# Fitting an antibody to a surface of leucines and bare backbone

A surface made of leucines, alanines and glycines offers a binder few polar side chains to hold. It has to cover greasy patches while finding partners for exposed backbone. That was the problem at this site on cytidine deaminase from Aquabacter spiritensis, where such a surface lay beside a more polar rim.

Target sequence: MPQPARVPRLGLDALLDAAKSASMHAYAPYSRFKVGAALLSAGGGVYVGCNVENVAYPIGTCAEAAAIAAARVAEGETLSALAIAIYAIGSDGLQAPCSPCGACRQRIIECNPDMTVHFFAERGTMMSLTARELLPYSFTF

Starting antibody Fv: VH: QVQLVESGGNVVQPGRSLRLSCTASGFTFSDYQMHWVRQAPDKGLEWVAIIAVNFDMPFYADSVKGRFTISRDNSKDTLYLQMNSLRAEDTAVYYCAKQGPNGPNYVDLNVWGQGTTVTVSS VL: DIQMTQSPSTLSASVGDRVTITCRASQSKKINIAWYQQKPGKAPKLLIYKNDELESGVPSRFSGSGSGTEFTLTISGLQPDDFATYYCQQFKTRITFGQGTKVEIK

Folding the sequences together gives this model.
């Protein structure tokens, strides 16, 4: 009788799963909208983050910002980011659409304009865009 | 000894397909990011593709995106490059290369194979 | 999208010379680069990584330096074995190589 074969995970699916796992740790008592992010670096590092809300709403931290910060702590100024995946769980406990907010689009493009950004849009559609495509005419000096 | 051996290079007509293989030995294959790099006759080096560690996530040069697929089989210590819709400008020696030690800021290719030659001509 | 431009394209030198090859990045970003040596019909060989770190087994006459947009490979006391083509390489967005510098016997 043949042994059950392991089904290999696709690279993007595994990065999304890391983002999903991070979302489970989100602190989101006010919105109940839990977001996780996973960033892949050129050195092969994976860095995760989740959103952390605050009763003073403007000082909450998005999942993408946390993942980028972890990557910078580990890799410093020469960080080369290849991809970031974003995963959200709505208040119903199901996957929810979540694009990066405008502030996090600026944070992502600061890392690498050509890195790929992966997220689910409405109707569960997977979006894969470069940071440049996601934030045209970003702030620059 | 760390060694990479490419195979599968051939002479083919435009529009055809080839699959290249690269057999690795002397290191834990699944722990390292792996690349394909090509060199057209009398030209410089051109990066083709990477397969990232941990998730086998692939990334490609724009010149091959949508036509080439990098993959690996960690149970066989073998890297692959599936090349579809081949064009004359894909004519090159194709090298398999290992990225350097795991860790941040290591982006060098520290072990290279001998190369396998692909010629696309009518 | 960082392009690397090497100079010179060809360099004639004698055994014992000090040789310097320059690689310029198209953007002023914090990057790590590598240097490779390639002889005709052979695969490239890593010489320098992280801008200035010598790969194991590479002779100490090779050295790397630079930051910002300008990086150099220096060969102190050129040997017969050093006549080859040299490439720089970066990996910030995608891997790009310089176009190469051929070091020839004068």
């Amino acid at each position: 009788m043949p042994q059950p074969a392991r089904v290999p995970r696709l690279g993007l699916d595994a990065l999304l799963d890391a983002a999903k796992s991070a979302s489970m740790h989100a602190y989101a008592p006010y919105s109940r909208f839990k977001v996780g992010a996973a960033l892949l670096s050129a050195g092969g590092g994976v860095y995760v983050g989740c959103n952390v809300e605050n009763v003073a709403y403007p000082i909450g931290t998005c999942a993408e910002a946390a993942a980028i910060a972890a990557a910078r702590v580990a890799e410093g100024e020469t960080l080369s980011a290849l991809a970031i995946a974003i995963y959200a769980i709505g208040s119903d406990g199901l996957q929810a659409p979540c694009s990066p907010c405008g502030a996090c689009r600026q944070r992502i493009i600061e890392c690498n304009p050509d890195m790929t950004v992966h997220f689910f849009a409405e109707r569960g559609t997977m979006m894969s865009l470069t940071a440049r495509e996601l934030l045209p005419y970003s702030f620059t000096f | 000894q760390v060694q990479l051996v490419e195979s599968g290079g051939n002479v083919v007509q435009p529009g055809r397909s080839l699959r290249l293989s690269c057999t690795a030995s002397g290191f834990t294959f699944s722990d390292y990011q792996m690349h394909w790099v090509r060199q057209a006759p009398d030209k410089g080096l051109e990066w083709v593709a990477i397969i990232a560690v941990n998730f086998d996530m692939p990334f490609y040069a724009d010149s091959v995106k949508g036509r080439f697929t990098i993959s690996r089989d960690n149970s066989k210590d073998t890297l692959y490059l599936q090349m579809n819709s081949l064009r004359a400008e894909d004519t090159a020696v194709y090298y398999c290369a290992k990225q350097g030690p795991n860790g941040p800021n290591y982006v060098d290719l520290n072990v290279w194979g001998q190369g396998t030659t692909v010629t696309v001509s009518s | 999208d960082i392009q690397m431009t090497q100079s010179p394209s060809t360099l004639s030198a004698s055994v014992g010379d000090r040789v310097t090859i320059t690689c310029r990045a198209s953007q002023s970003k914090k990057i790590n680069i590598a240097w490779y040596q390639q002889k005709p019909g052979k695969a490239p060989k890593l010489l320098i990584y992280k801008n200035d770190e010598l790969e194991s087994g590479v002779p100490s006459r090779f050295s790397g330096s630079g930051s910002g947009t300008e990086f150099t490979l220096t060969i102190s006391g050129l040997q017969p074995d050093d006549f080859a083509t040299y490439y720089c390489q970066q990996f910030k967005t995608r891997i790009t190589f310089g176009q190469g510098t051929k070091v020839e016997i004068k």

All structures and changes in binding described here were computed, and none was measured at the bench. Each mutant was made from, and compared with, the best design so far, called the reference. Numbering runs sequentially along each chain. Antibody residues are marked heavy or light, and all others belong to the target.

## The heavy-chain loops

The first mutation was heavy asparagine 105 to glycine, at a CDR3 position that had hydrogen-bonded to the target's Thr78. Computed binding went up, and this mutant became the reference. The glycine made no lasting contact, but heavy Asn54 now rested against Leu40. Its flexibility may have let the loops settle more comfortably.

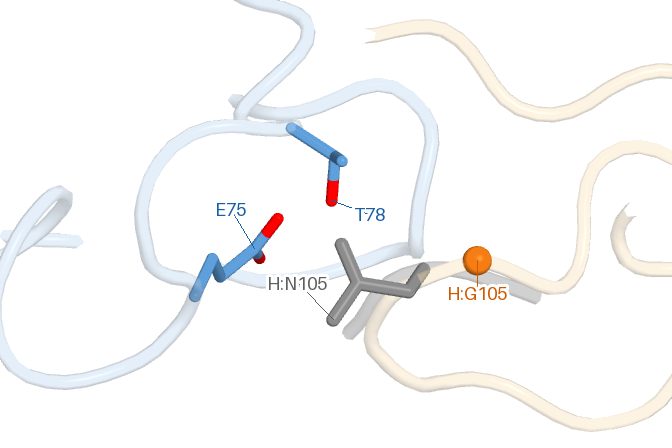
Heavy asparagine 105 to glycine, with the old side chain in gray, the new residue in orange, and the target's Glu75 and Thr78 in blue. Dashes in these pictures mark polar contacts in a single prediction; the discussion ignores those that don't recur across predictions.

In CDR2, heavy valine 53 to tyrosine replaced a small side chain that lay against Gly44. The mutant ranked far worse and could not be placed reliably on the target. There was probably too little room for a ring so near the target's backbone.

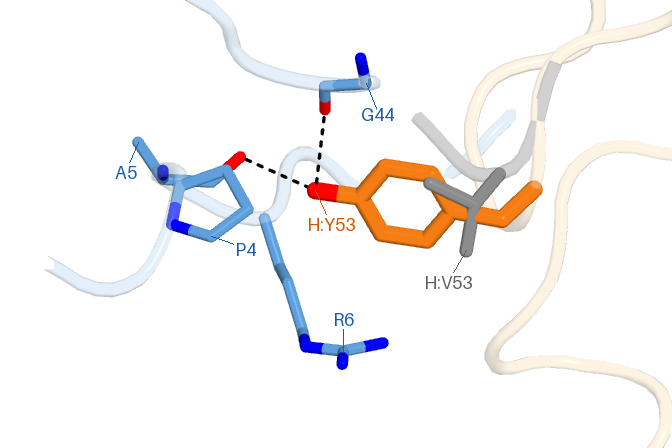
Heavy valine 53 to tyrosine, with the target's Pro4, Ala5, Arg6 and Gly44.

Heavy phenylalanine 55 to isoleucine altered a residue that touched Gly11, Ala14, Leu15 and Val46 and shared a backbone hydrogen bond with Gly11. Predicted affinity was lower. Isoleucine reached Ala14, Leu15 and Leu40 but lost the bond, while heavy Asn54 slipped off Leu40 and Val46. The ring's shape seemed to matter as well as its greasiness.

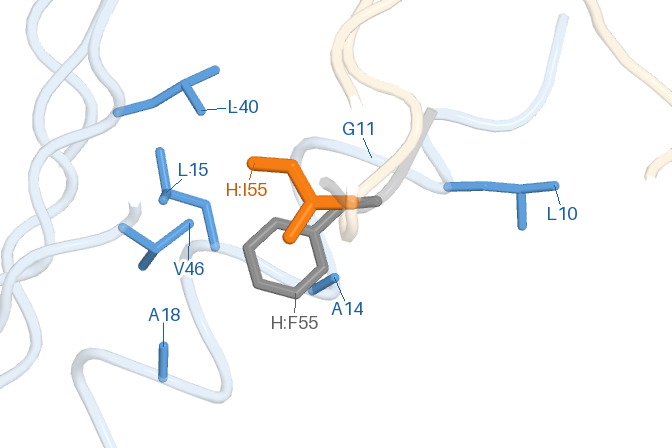
Heavy phenylalanine 55 to isoleucine, among the target's Gly11, Ala14, Leu15, Leu40 and Val46.

Next came heavy phenylalanine 59 to lysine, where the ring had covered Leu40, Leu82 and Ala83. This was predicted to be severely damaging, and no dependable binding arrangement emerged. Burying a charge in that nonpolar patch was the likely cost.

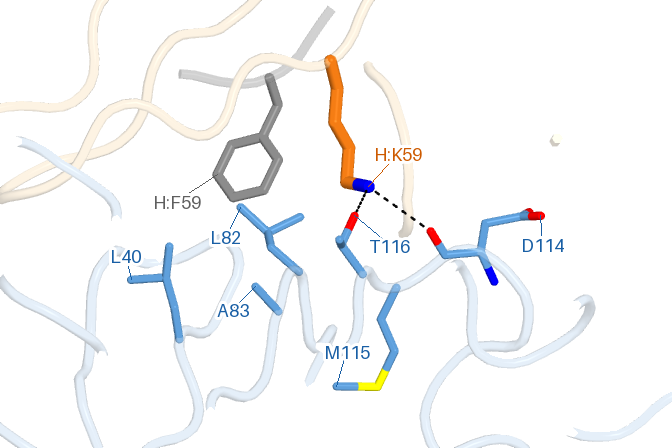
Heavy phenylalanine 59 to lysine, with the target's Leu40, Leu82, Ala83 and Asp114.

## The light chain at the polar rim

Light asparagine 32 to tyrosine changed a CDR1 residue that only grazed Thr78 in the reference. The mutation was predicted to be tolerated, ranking about the same, and was not carried forward. Tyrosine leaned on Thr78 while light Lys30 lost its contact there, so one contact may simply have replaced another.

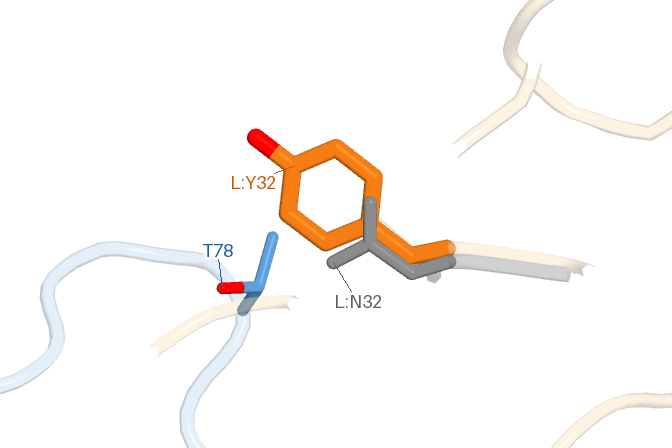
Light asparagine 32 to tyrosine, beside the target's Thr78.

In CDR3, light threonine 93 to isoleucine replaced a residue that hydrogen-bonded to Asn112 and touched Asp114. Computed binding went down sharply, leaving the antibody's position uncertain. Isoleucine is larger and has no hydroxyl, which probably suited these polar neighbors poorly.

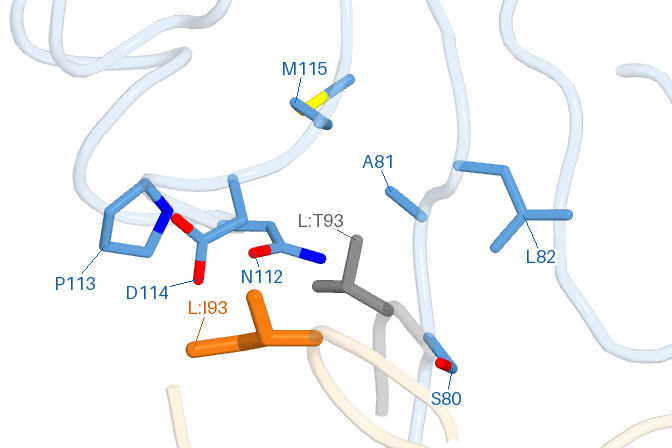
Light threonine 93 to isoleucine, overlaid on the reference pose near the target's Asn112, Pro113 and Asp114.

## The heavy chain along the target's backbone

Heavy phenylalanine 55 to proline returned to the residue that bonded to Gly11 and lay across Ala14, Leu15 and Val46. The mutant was far inferior by the score. Proline touched Gly11, Leu15 and Leu40, but the Gly11 hydrogen bond vanished, as did the one from heavy Asn54 to Gly44. Like isoleucine, it lacked the aromatic ring, and its rigid backbone may have distorted the loop further.

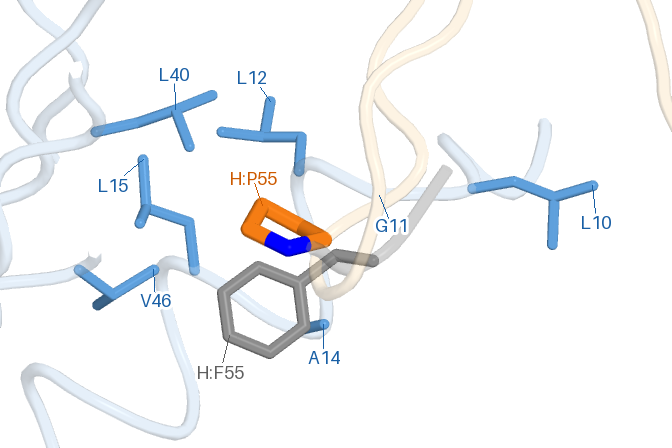
Heavy phenylalanine 55 to proline, with the target's Gly11, Ala14, Leu15, Leu40 and Val46.

Heavy glutamine 99 to isoleucine changed a CDR3 side chain that hydrogen-bonded to the backbone of Ala42. Predicted affinity was much lower, with no trustworthy model of the complex. A hydrocarbon here would presumably leave that backbone group short of a partner.

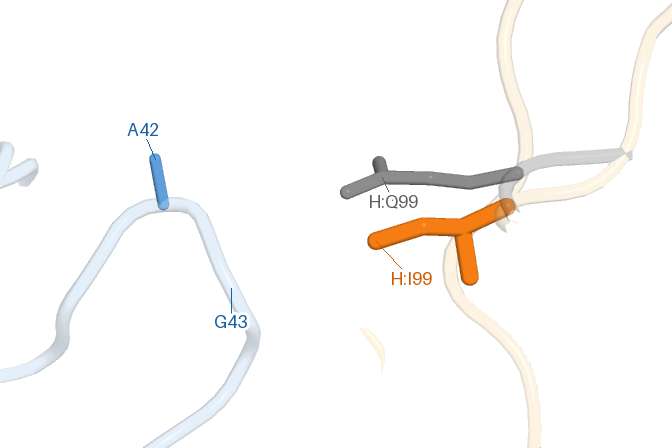
Heavy glutamine 99 to isoleucine, with the target's Ala42 and Gly43.

Back in CDR2, heavy alanine 52 to tyrosine enlarged a residue that just brushed Leu40. It ranked far worse, and its placement was unresolved. The alanine's faint contact apparently did not mean that there was space to fill.

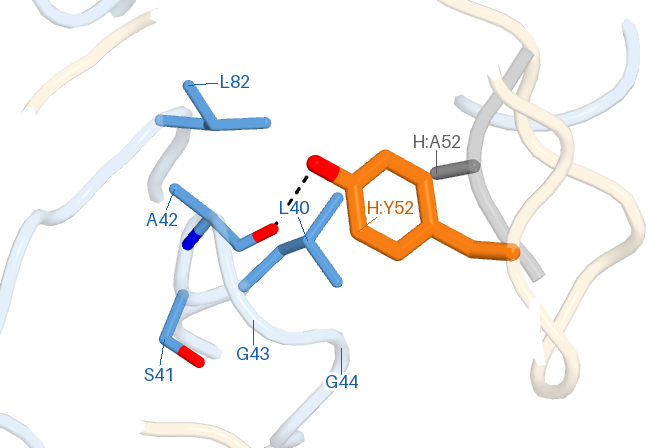
Heavy alanine 52 to tyrosine, with the target's Leu40 through Gly44 and Leu82.

Heavy asparagine 54 to isoleucine replaced an amide that bonded to the Gly44 backbone while resting on Leu40 and Val46. Computed binding went down steeply, and no clear pose was found. Despite the greasy neighbors, the hydrogen bond may have been what held this part of the loop in place.

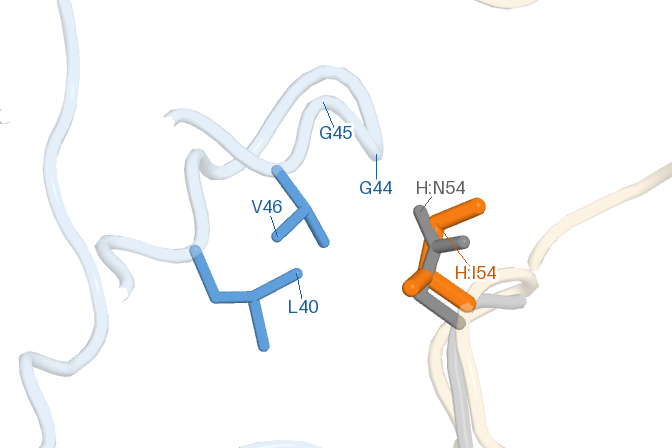
Heavy asparagine 54 to isoleucine, with the target's Leu40, Gly44, Gly45 and Val46.

Heavy asparagine 102 to aspartate altered a CDR3 residue in glancing contact with Gly43 and Gly44. The change was predicted to be highly damaging and gave no convincing complex. Such slight contacts explain little, though a negative charge near backbone carbonyls could have been unfavorable.

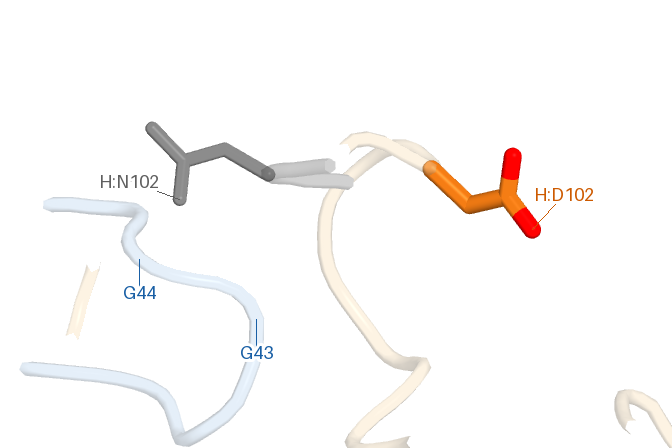
Heavy asparagine 102 to aspartate, overlaid on the reference pose beside the target's Gly43 and Gly44.

## Light CDR3 around Ser80

Light phenylalanine 91 to glutamine exchanged a residue that sat against Ala42 and Leu82 and bonded through its backbone to Ser80. By the score, the mutant was greatly inferior. Glutamine kept the bond but lost both nonpolar contacts, and heavy Gly103 lost its backbone bond to Gly43. New light-chain contacts with Asn112 and Asp114 did not compensate, suggesting that the ring helped seat both chains.

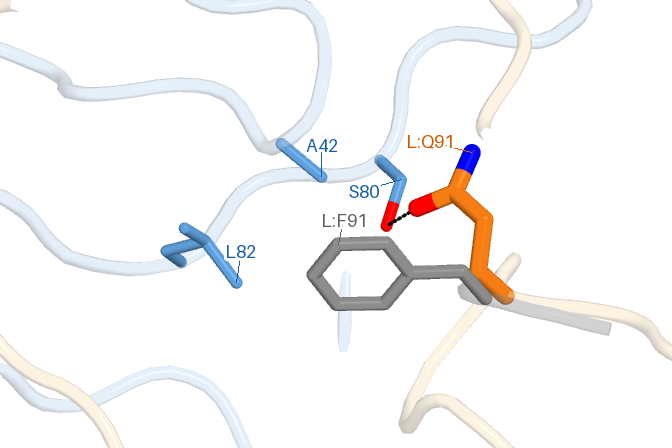
Light phenylalanine 91 to glutamine, with the target's Ala42, Ser80 and Leu82.

Next door, light lysine 92 to arginine changed a residue that hydrogen-bonded to the Leu79 backbone, touched Ser80 and bonded to it through its own backbone. Predicted affinity was higher, and the mutant, still carrying heavy Gly105, became the reference. Arginine traded those contacts for a hydrogen bond to the Cys111 backbone and a place against Asn112. With the charge unchanged, its longer reach and flat guanidinium group were the likely advantages.

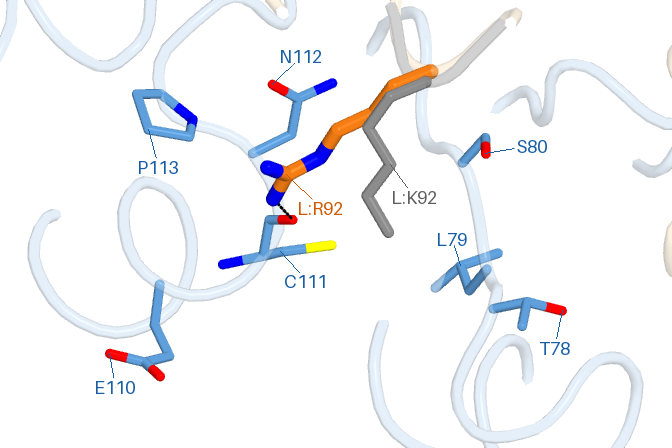
Light lysine 92 to arginine, among the target's Leu79, Ser80, Cys111 and Asn112.

## Heavy CDR2 beside the helix

Heavy aspartate 56 to glutamate lengthened a side chain that skimmed Leu10 and Gly11. This mutant ranked worse than the new reference. Glutamate settled against Leu10, but heavy Val53 came away from Gly44, perhaps because the extra length nudged the loop.

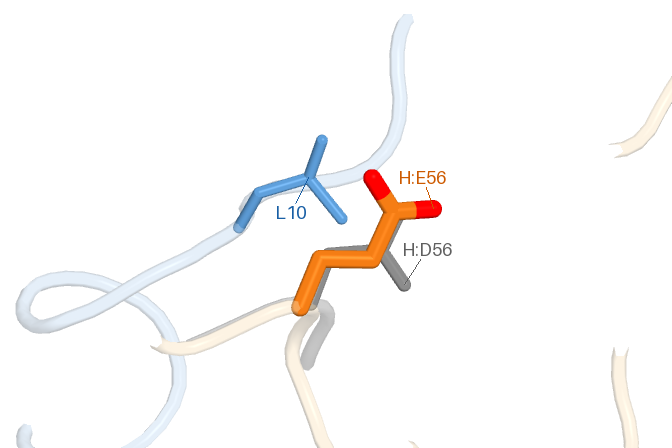
Heavy aspartate 56 to glutamate, beside the target's Leu10.

Heavy asparagine 54 to tyrosine revisited the amide that bonded to Gly44 and touched Leu40 and Val46. Computed binding went far down. Tyrosine contacted Ala14, Leu15, Leu40 and Val46 and bonded to the Ala14 backbone, but the Gly44 bond was gone. Heavy Val53 also left Gly44, and heavy Phe55 left Leu15. As with isoleucine, losing the short link to Gly44 seemed to outweigh any added nonpolar surface.

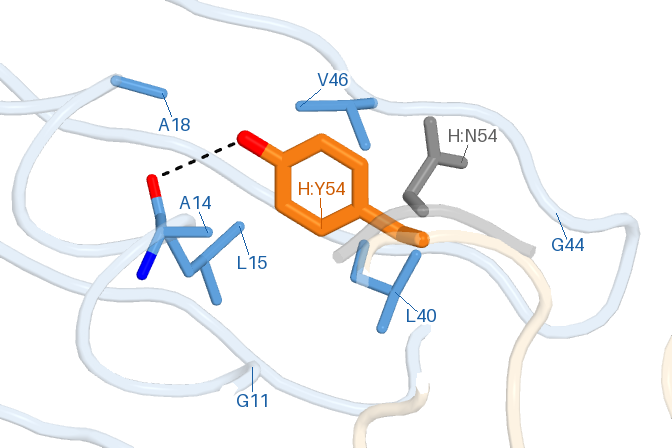
Heavy asparagine 54 to tyrosine, with the target's Ala14, Leu15, Leu40, Gly44 and Val46.

## The whole interface

The best design combined heavy asparagine 105 to glycine with light lysine 92 to arginine. It ranked far better than the starting antibody, and its interface was predicted with confidence.

Final sequence: VH: QVQLVESGGNVVQPGRSLRLSCTASGFTFSDYQMHWVRQAPDKGLEWVAIIAVNFDMPFYADSVKGRFTISRDNSKDTLYLQMNSLRAEDTAVYYCAKQGPNGPGYVDLNVWGQGTTVTVSS VL: DIQMTQSPSTLSASVGDRVTITCRASQSKKINIAWYQQKPGKAPKLLIYKNDELESGVPSRFSGSGSGTEFTLTISGLQPDDFATYYCQQFRTRITFGQGTKVEIK

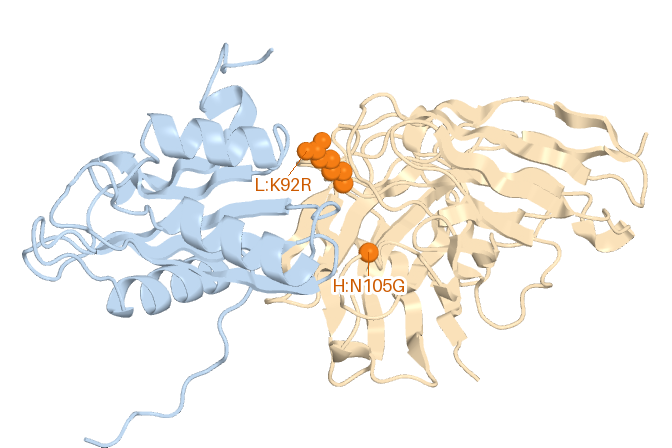
The final complex, with the target in pale blue, the antibody in pale orange and the side chains that differ from the start as orange spheres.

The predictions favored aromatic rings on the target's nonpolar patches: heavy Phe55 at Ala14 and Leu15, heavy Phe59 at Leu40, Leu82 and Ala83, and light Phe91 at Ala42 and Leu82. Between these, they favored neutral amides bonded to exposed backbone, with heavy Asn54 at Gly44 and heavy Gln99 at Ala42. At the rim they preferred a small hydroxyl-bearing residue at light 93, arginine over lysine at light 92, and glycine over asparagine at heavy 105.

They argued against bulky rings at heavy 52, 53 and 54, proline at heavy 55, a longer acid at heavy 56, a positive charge at heavy 59 and a negative one at heavy 102. More generally, they disfavored swapping a hydrogen-bonding side chain for a purely hydrophobic one, even where the surroundings looked greasy.